Student: The target is an archaeal MobA-like NTP transferase domain-containing protein: MNYFSLIDRTRQEPPPHERNIMHQLYAIVLAAGNSQRLGQPKAMVPIIMDGQEIPLIKWMVERLEASGITPIVVTNQDLLVPVTFAIPERSVLLNPAPEKGRTGTIQCGLATIISKAKGKRQLNVLIVPVDRPGFSNSTLEVLRHTDSTACPTKDGRGGHPVLITSSDVERIMLAEPETPLRDLISPMRINVADKYLHLNIDTPEDLENLQQIAEELR

The starting binder is a nanobody: QVQLVESGGGLVQAGGSLRLSCGASGTTGELLVAGWYRQASGKQRELVASILMNGYPSYADSVKGRFTISRDNAKNTVYLQMNSLKPEDTAVYYCKAVLLRNGRPYSYWGQGTQVTVSS

Predicted complex (target, then binder):
């Protein structure tokens, strides 16, 4: 990683006071699953960017940061060290019981976000599974400006990232970690044109598709 | 050991008010989220109000404008002010809190306090 990737964003950044509003958006990156169908953890699968091999988790985190979104990565015991080294100087949290389900992983990230929140104001948080990278930057912008729990939708199916707001943050935190997320929230659906919204990285063929997508989503 | 203790329940006439309290003892952990649930006889337990560490509250539609949740960080206590009470508010009210302890969230339930609203 070098200094080079930060230069092009200065022309597109809003004035400082507007940036403060946009800069308060957090994302919980779900990287606690232990799927081995690819022969390695999904968070660590390689992508070639600018002639360099980088892990999926690093590409995902850098994409969120480029859009002014603060990532909080939640992972499992086996991945804590390798993920921490892949994304130095970023928040990497451990879910010690990822087998309880996605809600428990989300709760780990929310605890940190809630503890950092200042002022008596609504929280907005994105839920970003590491294996669902196919959303576009324009979808992130739509979600950033949405003030209720929502998800992007394409071809009649909801996708990721999912935006949750304070009442659902509270509902999720108060729930048992085993409670399926679908029982806790009912996202408003926002139609998007994202070609790869429903891509789920699970097979070697998905990895080939991911490489093409990564170039298109730059 | 962390314990949640509710108080302030009782019998009140319709239109009246009660203030419920939920205190956490045995902890130095930060209170991330607290919620009040209620369970009427024969019904499922439902969340009626919740509050984040930063003070941001949320309410079920059935109690908006009548109930106010608040917290006192110095006393590690959460309150539910219940105004304009109706017979349908009759239930056992439970406090649930999520505390940050050693960097991890832990949840705790109180034992419940009865609220009875007579016509």
């Amino acid at each position: 990683m070098n200094y080079f990737s930060l230069i092009d964003r200065t022309r597109q950044e809003p004035p400082p006071h507007e940036r403060n509003i946009m800069h308060q958006l957090y994302a919980i990156v779900l990287a606690a699953g232990n799927s081995q169908r690819l022969g390695q953890p999904k968070a660590m699968v390689p992508i070639i960017m600018d002639g360099q091999e980088i892990p999926l988790i690093k590409w995902m985190v850098e994409r969120l940061e480029a859009s002014g979104i603060t990532p909080i990565v939640v992972t499992n015991q086996d991945l804590l060290v390798p993920v921490t080294f892949a994304i130095p100087e970023r928040s990497v949290l451990l879910n010690p019981a990822p087998e309880k389900g996605r809600t428990g992983t989300i709760q780990c990230g929310l605890a940190t976000i809630i503890s950092k929140a200042k002022g008596k104001r609504q929280l907005n948080v994105l839920i970003v599974p590491v294996d669902r990278p196919g959303f576009s930057n324009s979808t992130l912008e739509v979600l950033r400006h949405t003030d209720s729990t929502a998800c992007p939708t394409k071809d009649g199916r909801g996708g990721h990232p999912v935006l949750i707001t304070s009442s659902d943050v509270e509902r999720i935190m108060l729930a048992e970690p085993e409670t399926p997320l679908r029982d806790l929230i009912s996202p408003m659906r926002i139609n998007v044109a994202d070609k790869y919204l429903h891509l789920n990285i699970d097979t070697p063929e998905d990895l080939e598709n991911l490489q093409q997508i990564a170039e298109e989503l730059r | 050991q962390v314990q949640l203790v509710e108080s302030g329940g009782g019998l009140v006439q319709a239109g009246g008010s009660l203030r419920l309290s939920c205190g956490a003892s045995g902890t130095t952990g930060e209170l991330l989220v607290a919620g009040w649930y209620r369970q009427a006889s024969g019904k499922q337990r439902e969340l009626v109000a919740s509050i984040l560490m930063n003070g941001y509250p949320s309410y079920a539609d059935s109690v908006k404008g009548r109930f106010t949740i608040s917290r006192d960080n110095a006393k590690n206590t959460v309150y539910l002010q219940m105004n304009s009470l109706k017979p349908e508010d009759t239930a056992v009210y439970y406090c649930k809190a999520v505390l940050l302890r050693n960097g991890r969230p832990y949840s705790y339930w109180g034992q419940g306090t009865q609220v009875t609203v007579s016509s």

Where do they meet?

Tutor: Mainly along two helical stretches of the target, around Ala111 and Glu170. Nanobody Leu32 lies against the first, Val33 against the second, and Leu52 spans both. Numbering is sequential along each chain, without an antibody scheme. Every structure and binding outcome here comes from computation rather than experiment.

Student: True or false: mutating the nanobody's glycine 35 to asparagine and proline 105 to alanine would improve binding.

Tutor: False, the design is predicted to underperform badly. Originally Gly35 grazes target Leu174 and Pro105 rests on target Ala111. No reliable pose emerges, and the two effects can't be separated. The start remains the incumbent, the best design so far and the basis for the next.

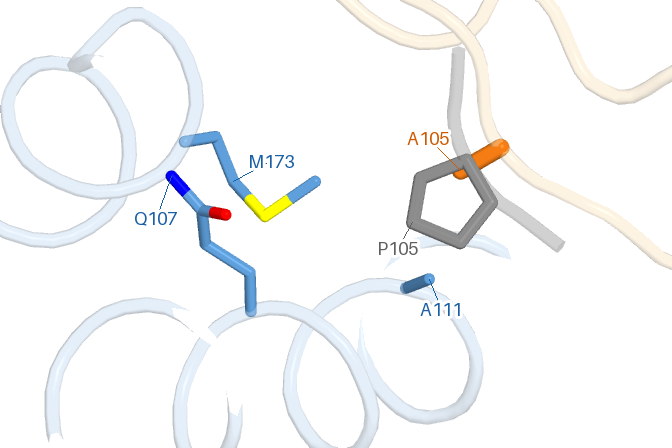
Proline 105 to alanine, overlaid on the earlier pose near target Gln107, Ala111 and Met173, with the old side chain gray, the new orange and target residues blue. Throughout, dashed lines are the polar contacts of just the one model drawn; a bond that most other predictions lack is treated as absent in the text.

Student: With glycine 35 to tryptophan, does the binder become less sticky?

Tutor: Yes, far less sticky in the prediction, with no dependable placement. Glycine has no side chain, so the space beside target Leu174 probably cannot hold a bulky indole.

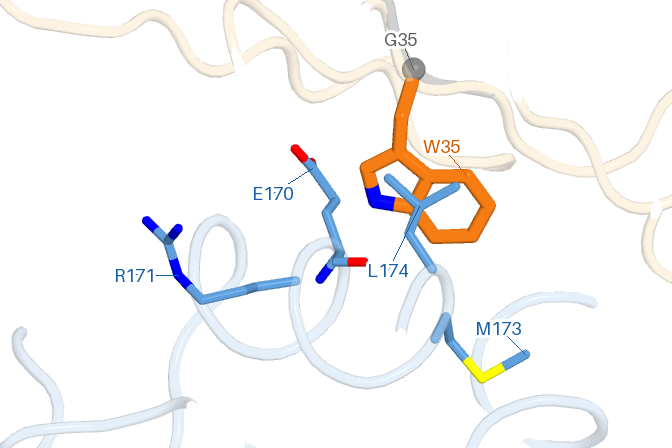
Glycine 35 to tryptophan, overlaid on the earlier pose near target Glu170 and Leu174.

Student: With leucine 31 to methionine and tyrosine 56 to phenylalanine, is binding tightened or loosened?

Tutor: Tightened, by the look of the prediction, and both carry forward. Neither residue at 31 steadily touches the target. Phe56 keeps the contacts with target Arg121, Gln122 and Ser166 but, lacking the hydroxyl, loses the hydrogen bond to Gln122. That bond seems dispensable, though the contacts don't explain the gain.

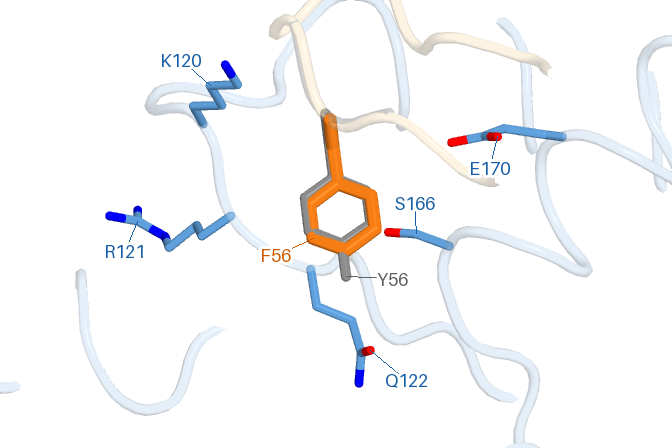
Tyrosine 56 to phenylalanine, beside target Arg121, Gln122 and Ser166.

Student: Hypothetically, would valine 33 to lysine, serine 50 to glutamate and leucine 52 to tyrosine make binding worse or better?

Tutor: Much worse, as computed, with no trustworthy pose. All three original residues touch target Glu170, Ser50 through a hydrogen bond. Glutamate might repel that carboxylate, while lysine and tyrosine might crowd it.

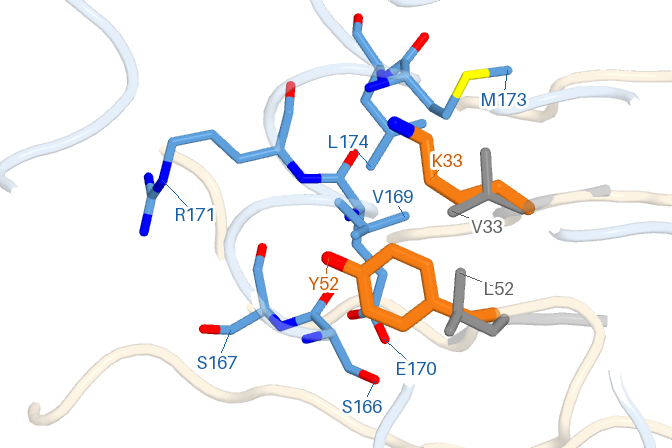
Leucine 52 to tyrosine and valine 33 to lysine, overlaid on the earlier pose near target Glu170, Met173 and Leu174.

Student: What is the net effect of leucine 32 to phenylalanine, glycine 35 to aspartate and leucine 52 to phenylalanine?

Tutor: A large predicted loss. The incumbent's two leucines both meet target Ile114, but this design's placement is uncertain. The rings may be too bulky, or aspartate may bury a charge beside target Leu174.

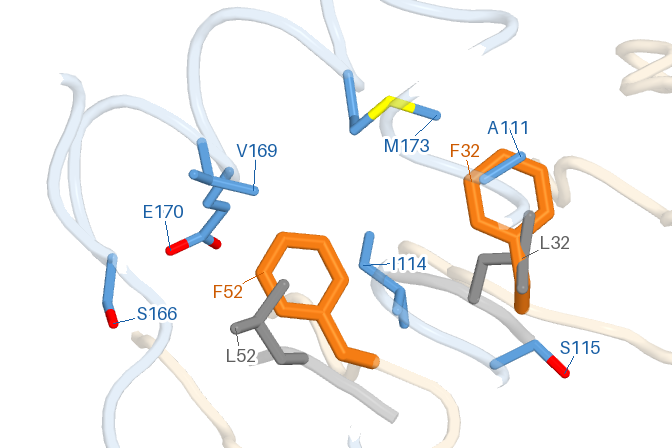
Leucines 32 and 52 to phenylalanine, near target Ala111, Ile114 and Glu170.

Student: Would I regret ordering leucine 32 to tryptophan, proline 57 to isoleucine and lysine 96 to histidine?

Tutor: Probably; predicted binding gets far worse, with no settled pose. Lys96 normally bonds to the target's Leu174 backbone and forms a salt bridge with its Glu176, which a shorter, mostly neutral histidine may not manage. Tryptophan may also overfill the space by target Ala111. Pro57 has little contact to lose.

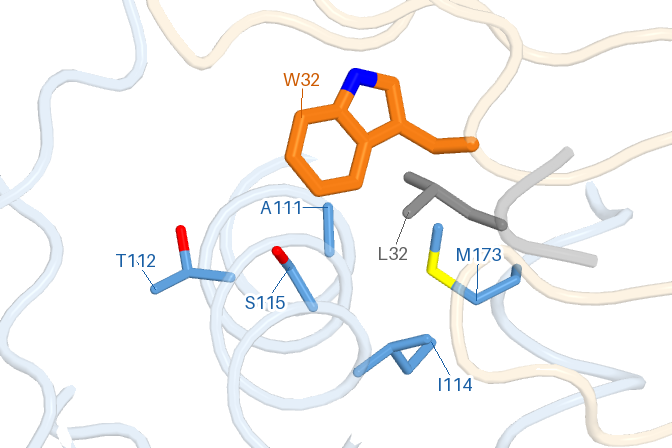
Leucine 32 to tryptophan, near target Ala111, Ile114 and Ser115.

Student: True or false: alanine 34 to leucine, glycine 35 to serine and asparagine 54 to histidine would outperform the incumbent.

Tutor: False, it is expected to underperform. Ser35 presses against target Leu174, while Leu34 makes no lasting contact. His54 trades asparagine's hydrogen bonds to the target backbone at Gly119 and Arg121 for bonding at Ala117. That may hold the loop less well, though no mutation is isolated.

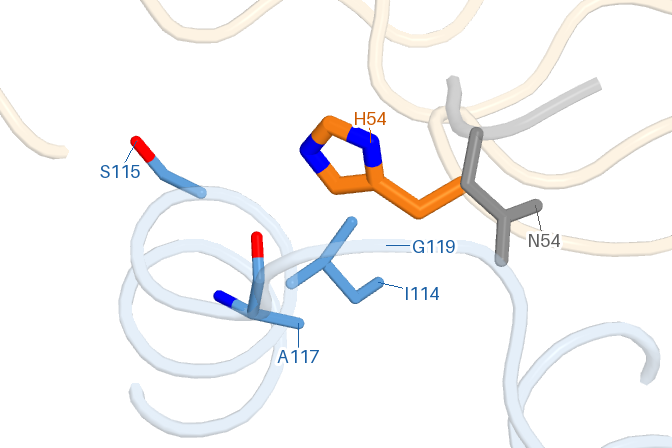
Asparagine 54 to histidine near target Ala117 and Gly119, with the old binder overlaid on the new pose.

Student: Do leucine 52 to methionine, asparagine 54 to aspartate and valine 98 to isoleucine make it less sticky?

Tutor: Yes, much less sticky, as modelled. Asp54 loses those backbone bonds, plausibly because its side chain cannot donate hydrogen bonds as an amide can. Met52 also loses target Leu123, and Ile98 loses target Leu174.

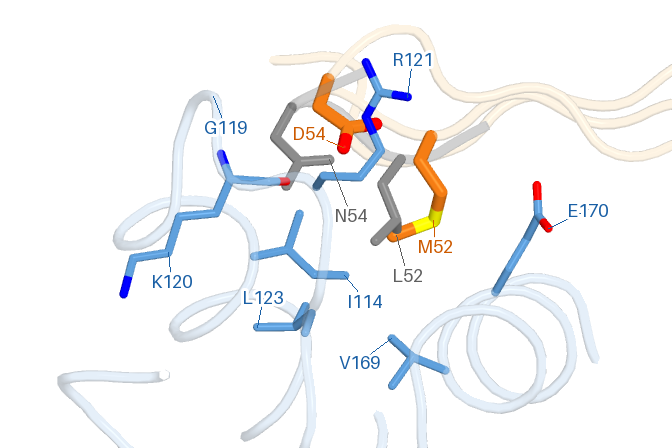
Asparagine 54 to aspartate and leucine 52 to methionine, near target Gly119, Arg121 and Leu123.

Student: Does methionine 53 to leucine tighten or loosen binding?

Tutor: It tightens it in the prediction, so Leu53 joins the incumbent. Both side chains only brush target Ile114 and Ser115, and binder Leu32 loses its Ser115 contact, so the contacts leave the improvement unexplained.

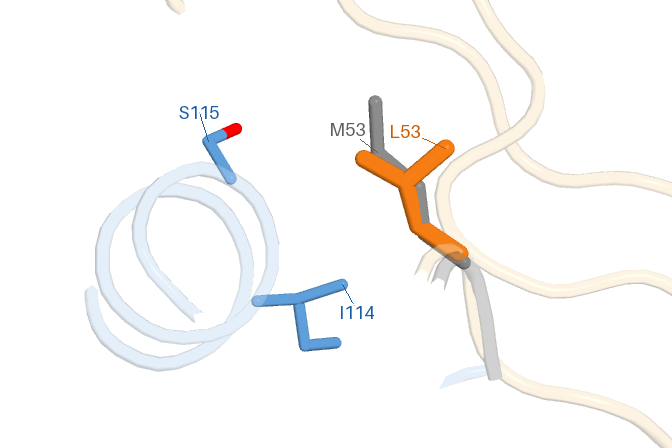
Methionine 53 to leucine, beside target Ile114 and Ser115.

Student: Would arginine 104 to leucine make this binder worse or better?

Tutor: Neither; predicted binding is about the same, and the incumbent stays. Either side chain leans on target Pro96, suggesting that this contact needs no charge.

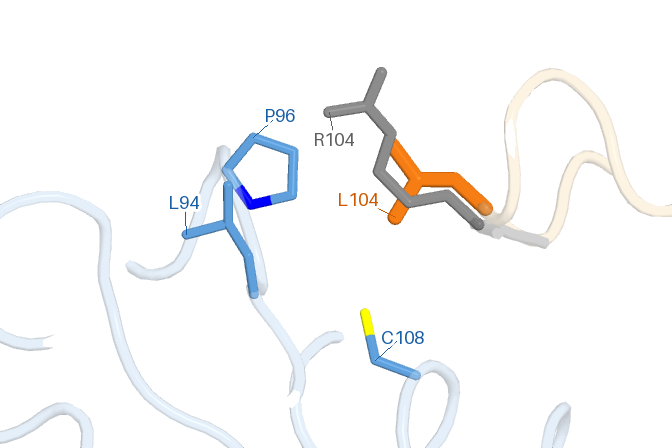
Arginine 104 to leucine, beside target Leu94, Pro96 and Cys108.

Student: What is the net effect of changing serine 50, leucine 52 and proline 57 all to isoleucine?

Tutor: A heavy computed loss, without a reliable pose. Isoleucine lacks the hydroxyl that Ser50 offers target Glu170. Its branching near the backbone may also fit poorly where Leu52 meets target Ile114, or where Pro57 now touches target Lys120.

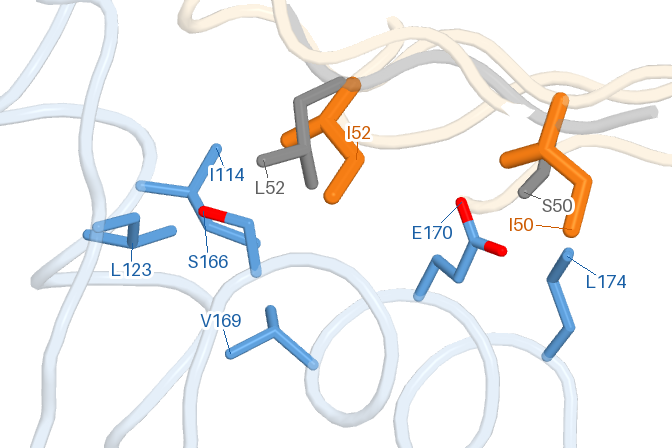
Leucine 52 and serine 50 to isoleucine, near target Ile114, Leu123 and Glu170.

Student: Is asparagine 102 to arginine something I'd regret ordering?

Tutor: Not really; predicted binding is essentially unchanged. Neither residue keeps a contact with the target, so the added charge seems to find no partner. The incumbent retains Asn102.

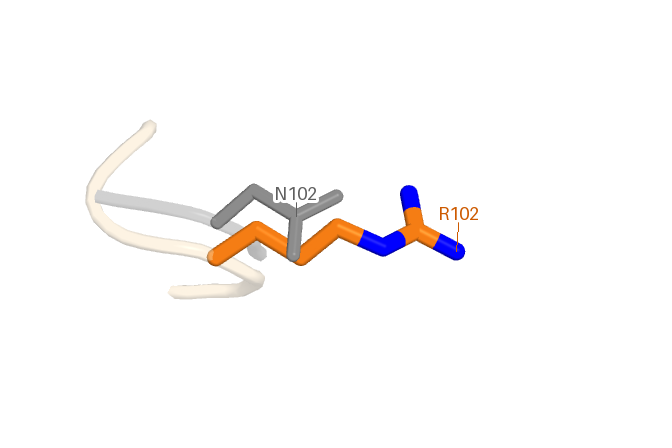
Asparagine 102 to arginine, with no target residue close enough to draw.

Student: True or false: leucine 53 to threonine, serine 58 to valine and leucine 100 to arginine would beat the incumbent.

Tutor: False, it is predicted to fall far behind. Thr53 meets target Ile114, and Arg100 gains hydrogen bonds to target Thr112 and Ser115. However, Val58 puts a nonpolar group against target Glu170 where serine offers a hydrogen bond. That may outweigh the gains, though the other mutations could contribute.

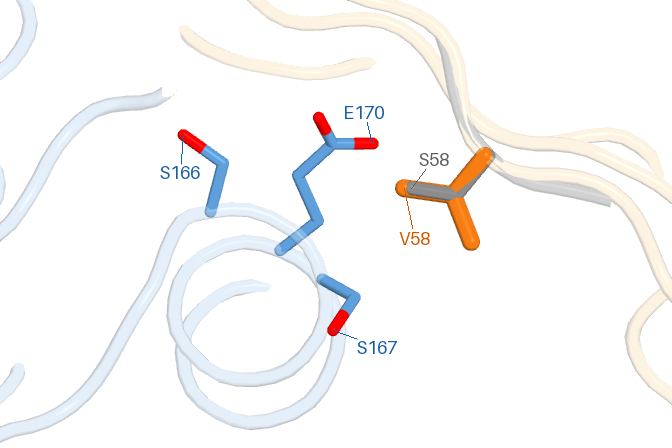
Serine 58 to valine, beside target Ser166, Ser167 and Glu170.

Student: With leucine 32 to phenylalanine, valine 33 to methionine and serine 58 to isoleucine, is it less sticky?

Tutor: Yes, far less, by prediction, and its placement is uncertain. Larger side chains may disturb Leu32's fit on target Ala111 and Ile114, and Val33's on target Met173 and Leu174. Position 58 again loses its hydroxyl.

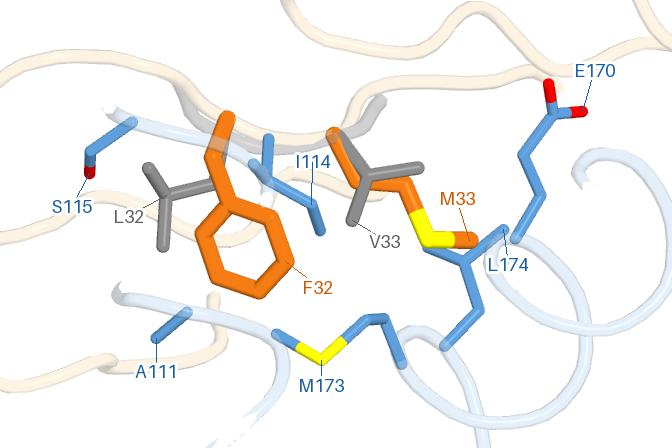
Leucine 32 to phenylalanine and valine 33 to methionine, overlaid on the earlier pose near target Ile114, Met173 and Leu174.

Student: With leucine 52 to asparagine, is binding tightened or loosened?

Tutor: Greatly loosened, as modelled. Asn52 gains a hydrogen bond to target Glu170 but gives up target Ile114 and Leu123, while binder Leu32 and Val33 also lose some packing. A similarly sized polar group apparently cannot replace this hydrophobic one.

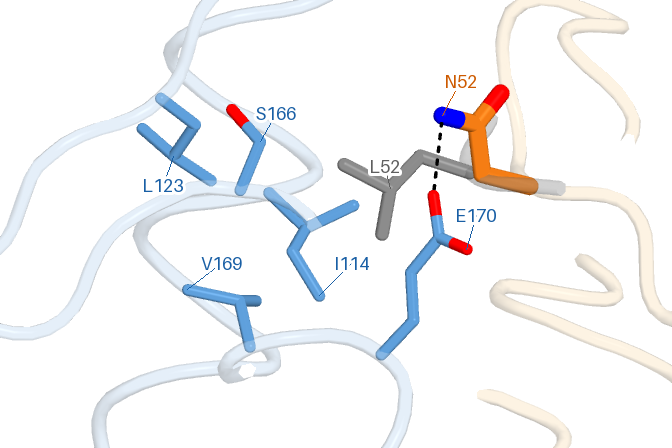
Leucine 52 to asparagine, near target Ile114, Leu123 and Glu170.

Student: Would asparagine 54 to phenylalanine, phenylalanine 56 to asparagine and lysine 96 to tryptophan be worse or better?

Tutor: Far worse in the prediction, with no convincing pose. The design removes the amide that bonds to the target's loop, the ring against its Arg121 and Gln122, and the charge paired with its Glu176. Any of these could matter.

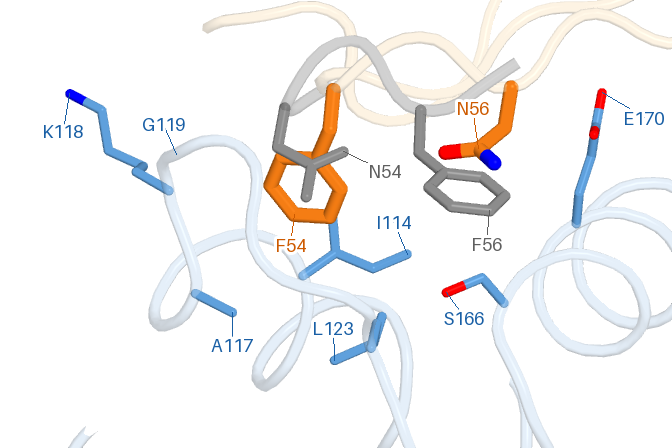
Asparagine 54 to phenylalanine and phenylalanine 56 to asparagine, near target Ala117, Gly119 and Ser166.

Student: What is the net effect of proline 57 to alanine, leucine 100 to phenylalanine and arginine 104 to leucine?

Tutor: A predicted net gain, and all three are kept. Where Leu100 only skims the helix, Phe100 lies across target Ala111, Thr112 and Ser115. Ala57 gives up target Lys120, and Leu104 stays on target Pro96. Elsewhere, binder Glu30 gains bonds to target Ser115 and Lys118, while Leu52 leaves target Ile114 and Leu123. The broader ring plausibly helps, but only the mutation at 104 appears alone, and there it is neutral.

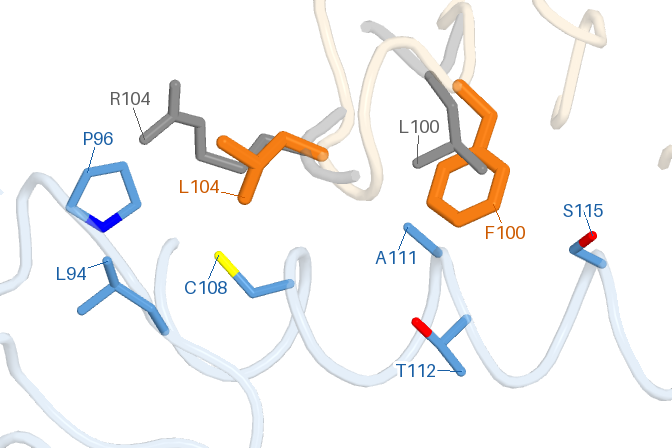
Leucine 100 to phenylalanine and arginine 104 to leucine, near target Pro96, Ala111, Thr112 and Ser115.

Student: Which design is best overall?

Tutor: This one, predicted to bind far better than the start: QVQLVESGGGLVQAGGSLRLSCGASGTTGEMLVAGWYRQASGKQRELVASILLNGFASYADSVKGRFTISRDNAKNTVYLQMNSLKPEDTAVYYCKAVLFRNGLPYSYWGQGTQVTVSS

It carries Met31, Leu53, Phe56, Ala57, Phe100 and Leu104, and its interface is modelled with confidence.

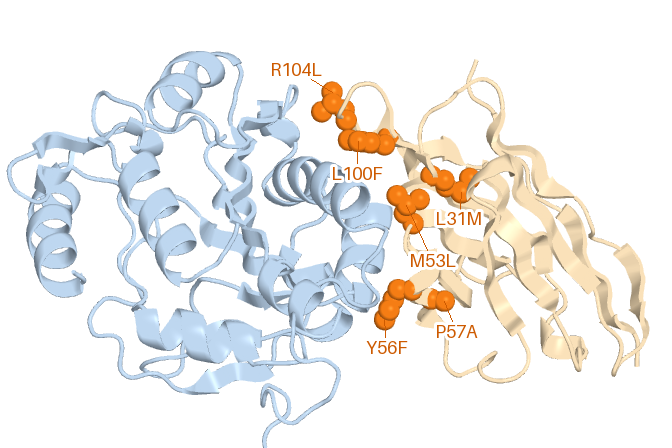
The whole final complex, with the target pale blue, the binder pale orange and side chains that differ from the start as orange spheres.

Student: So what does this target want from a binder?

Tutor: The predictions favor moderately sized hydrophobic side chains at the center: Leu32 on target Ala111 and Ile114, Val33 on target Met173 and Leu174, and Leu52, which ends up against target Ser166, Val169 and Glu170. Phenylalanines fit at 56 and 100, and leucine is preferred to methionine at 53.

They also favor specific polar partners: the Ser50 and Ser58 hydroxyls for target Glu170, the Asn54 amide for the target's loop backbone, Lys96 for target Glu176, and Glu30 for target Lys118.

The clearest things to avoid, each predicted from a single mutation, are bulk at Gly35 and a polar replacement for Leu52. Enlarging Leu32 or Val33, or removing the polar groups at 50, 54, 58 or 96, also looks unfavorable, though that evidence comes only from combined mutations.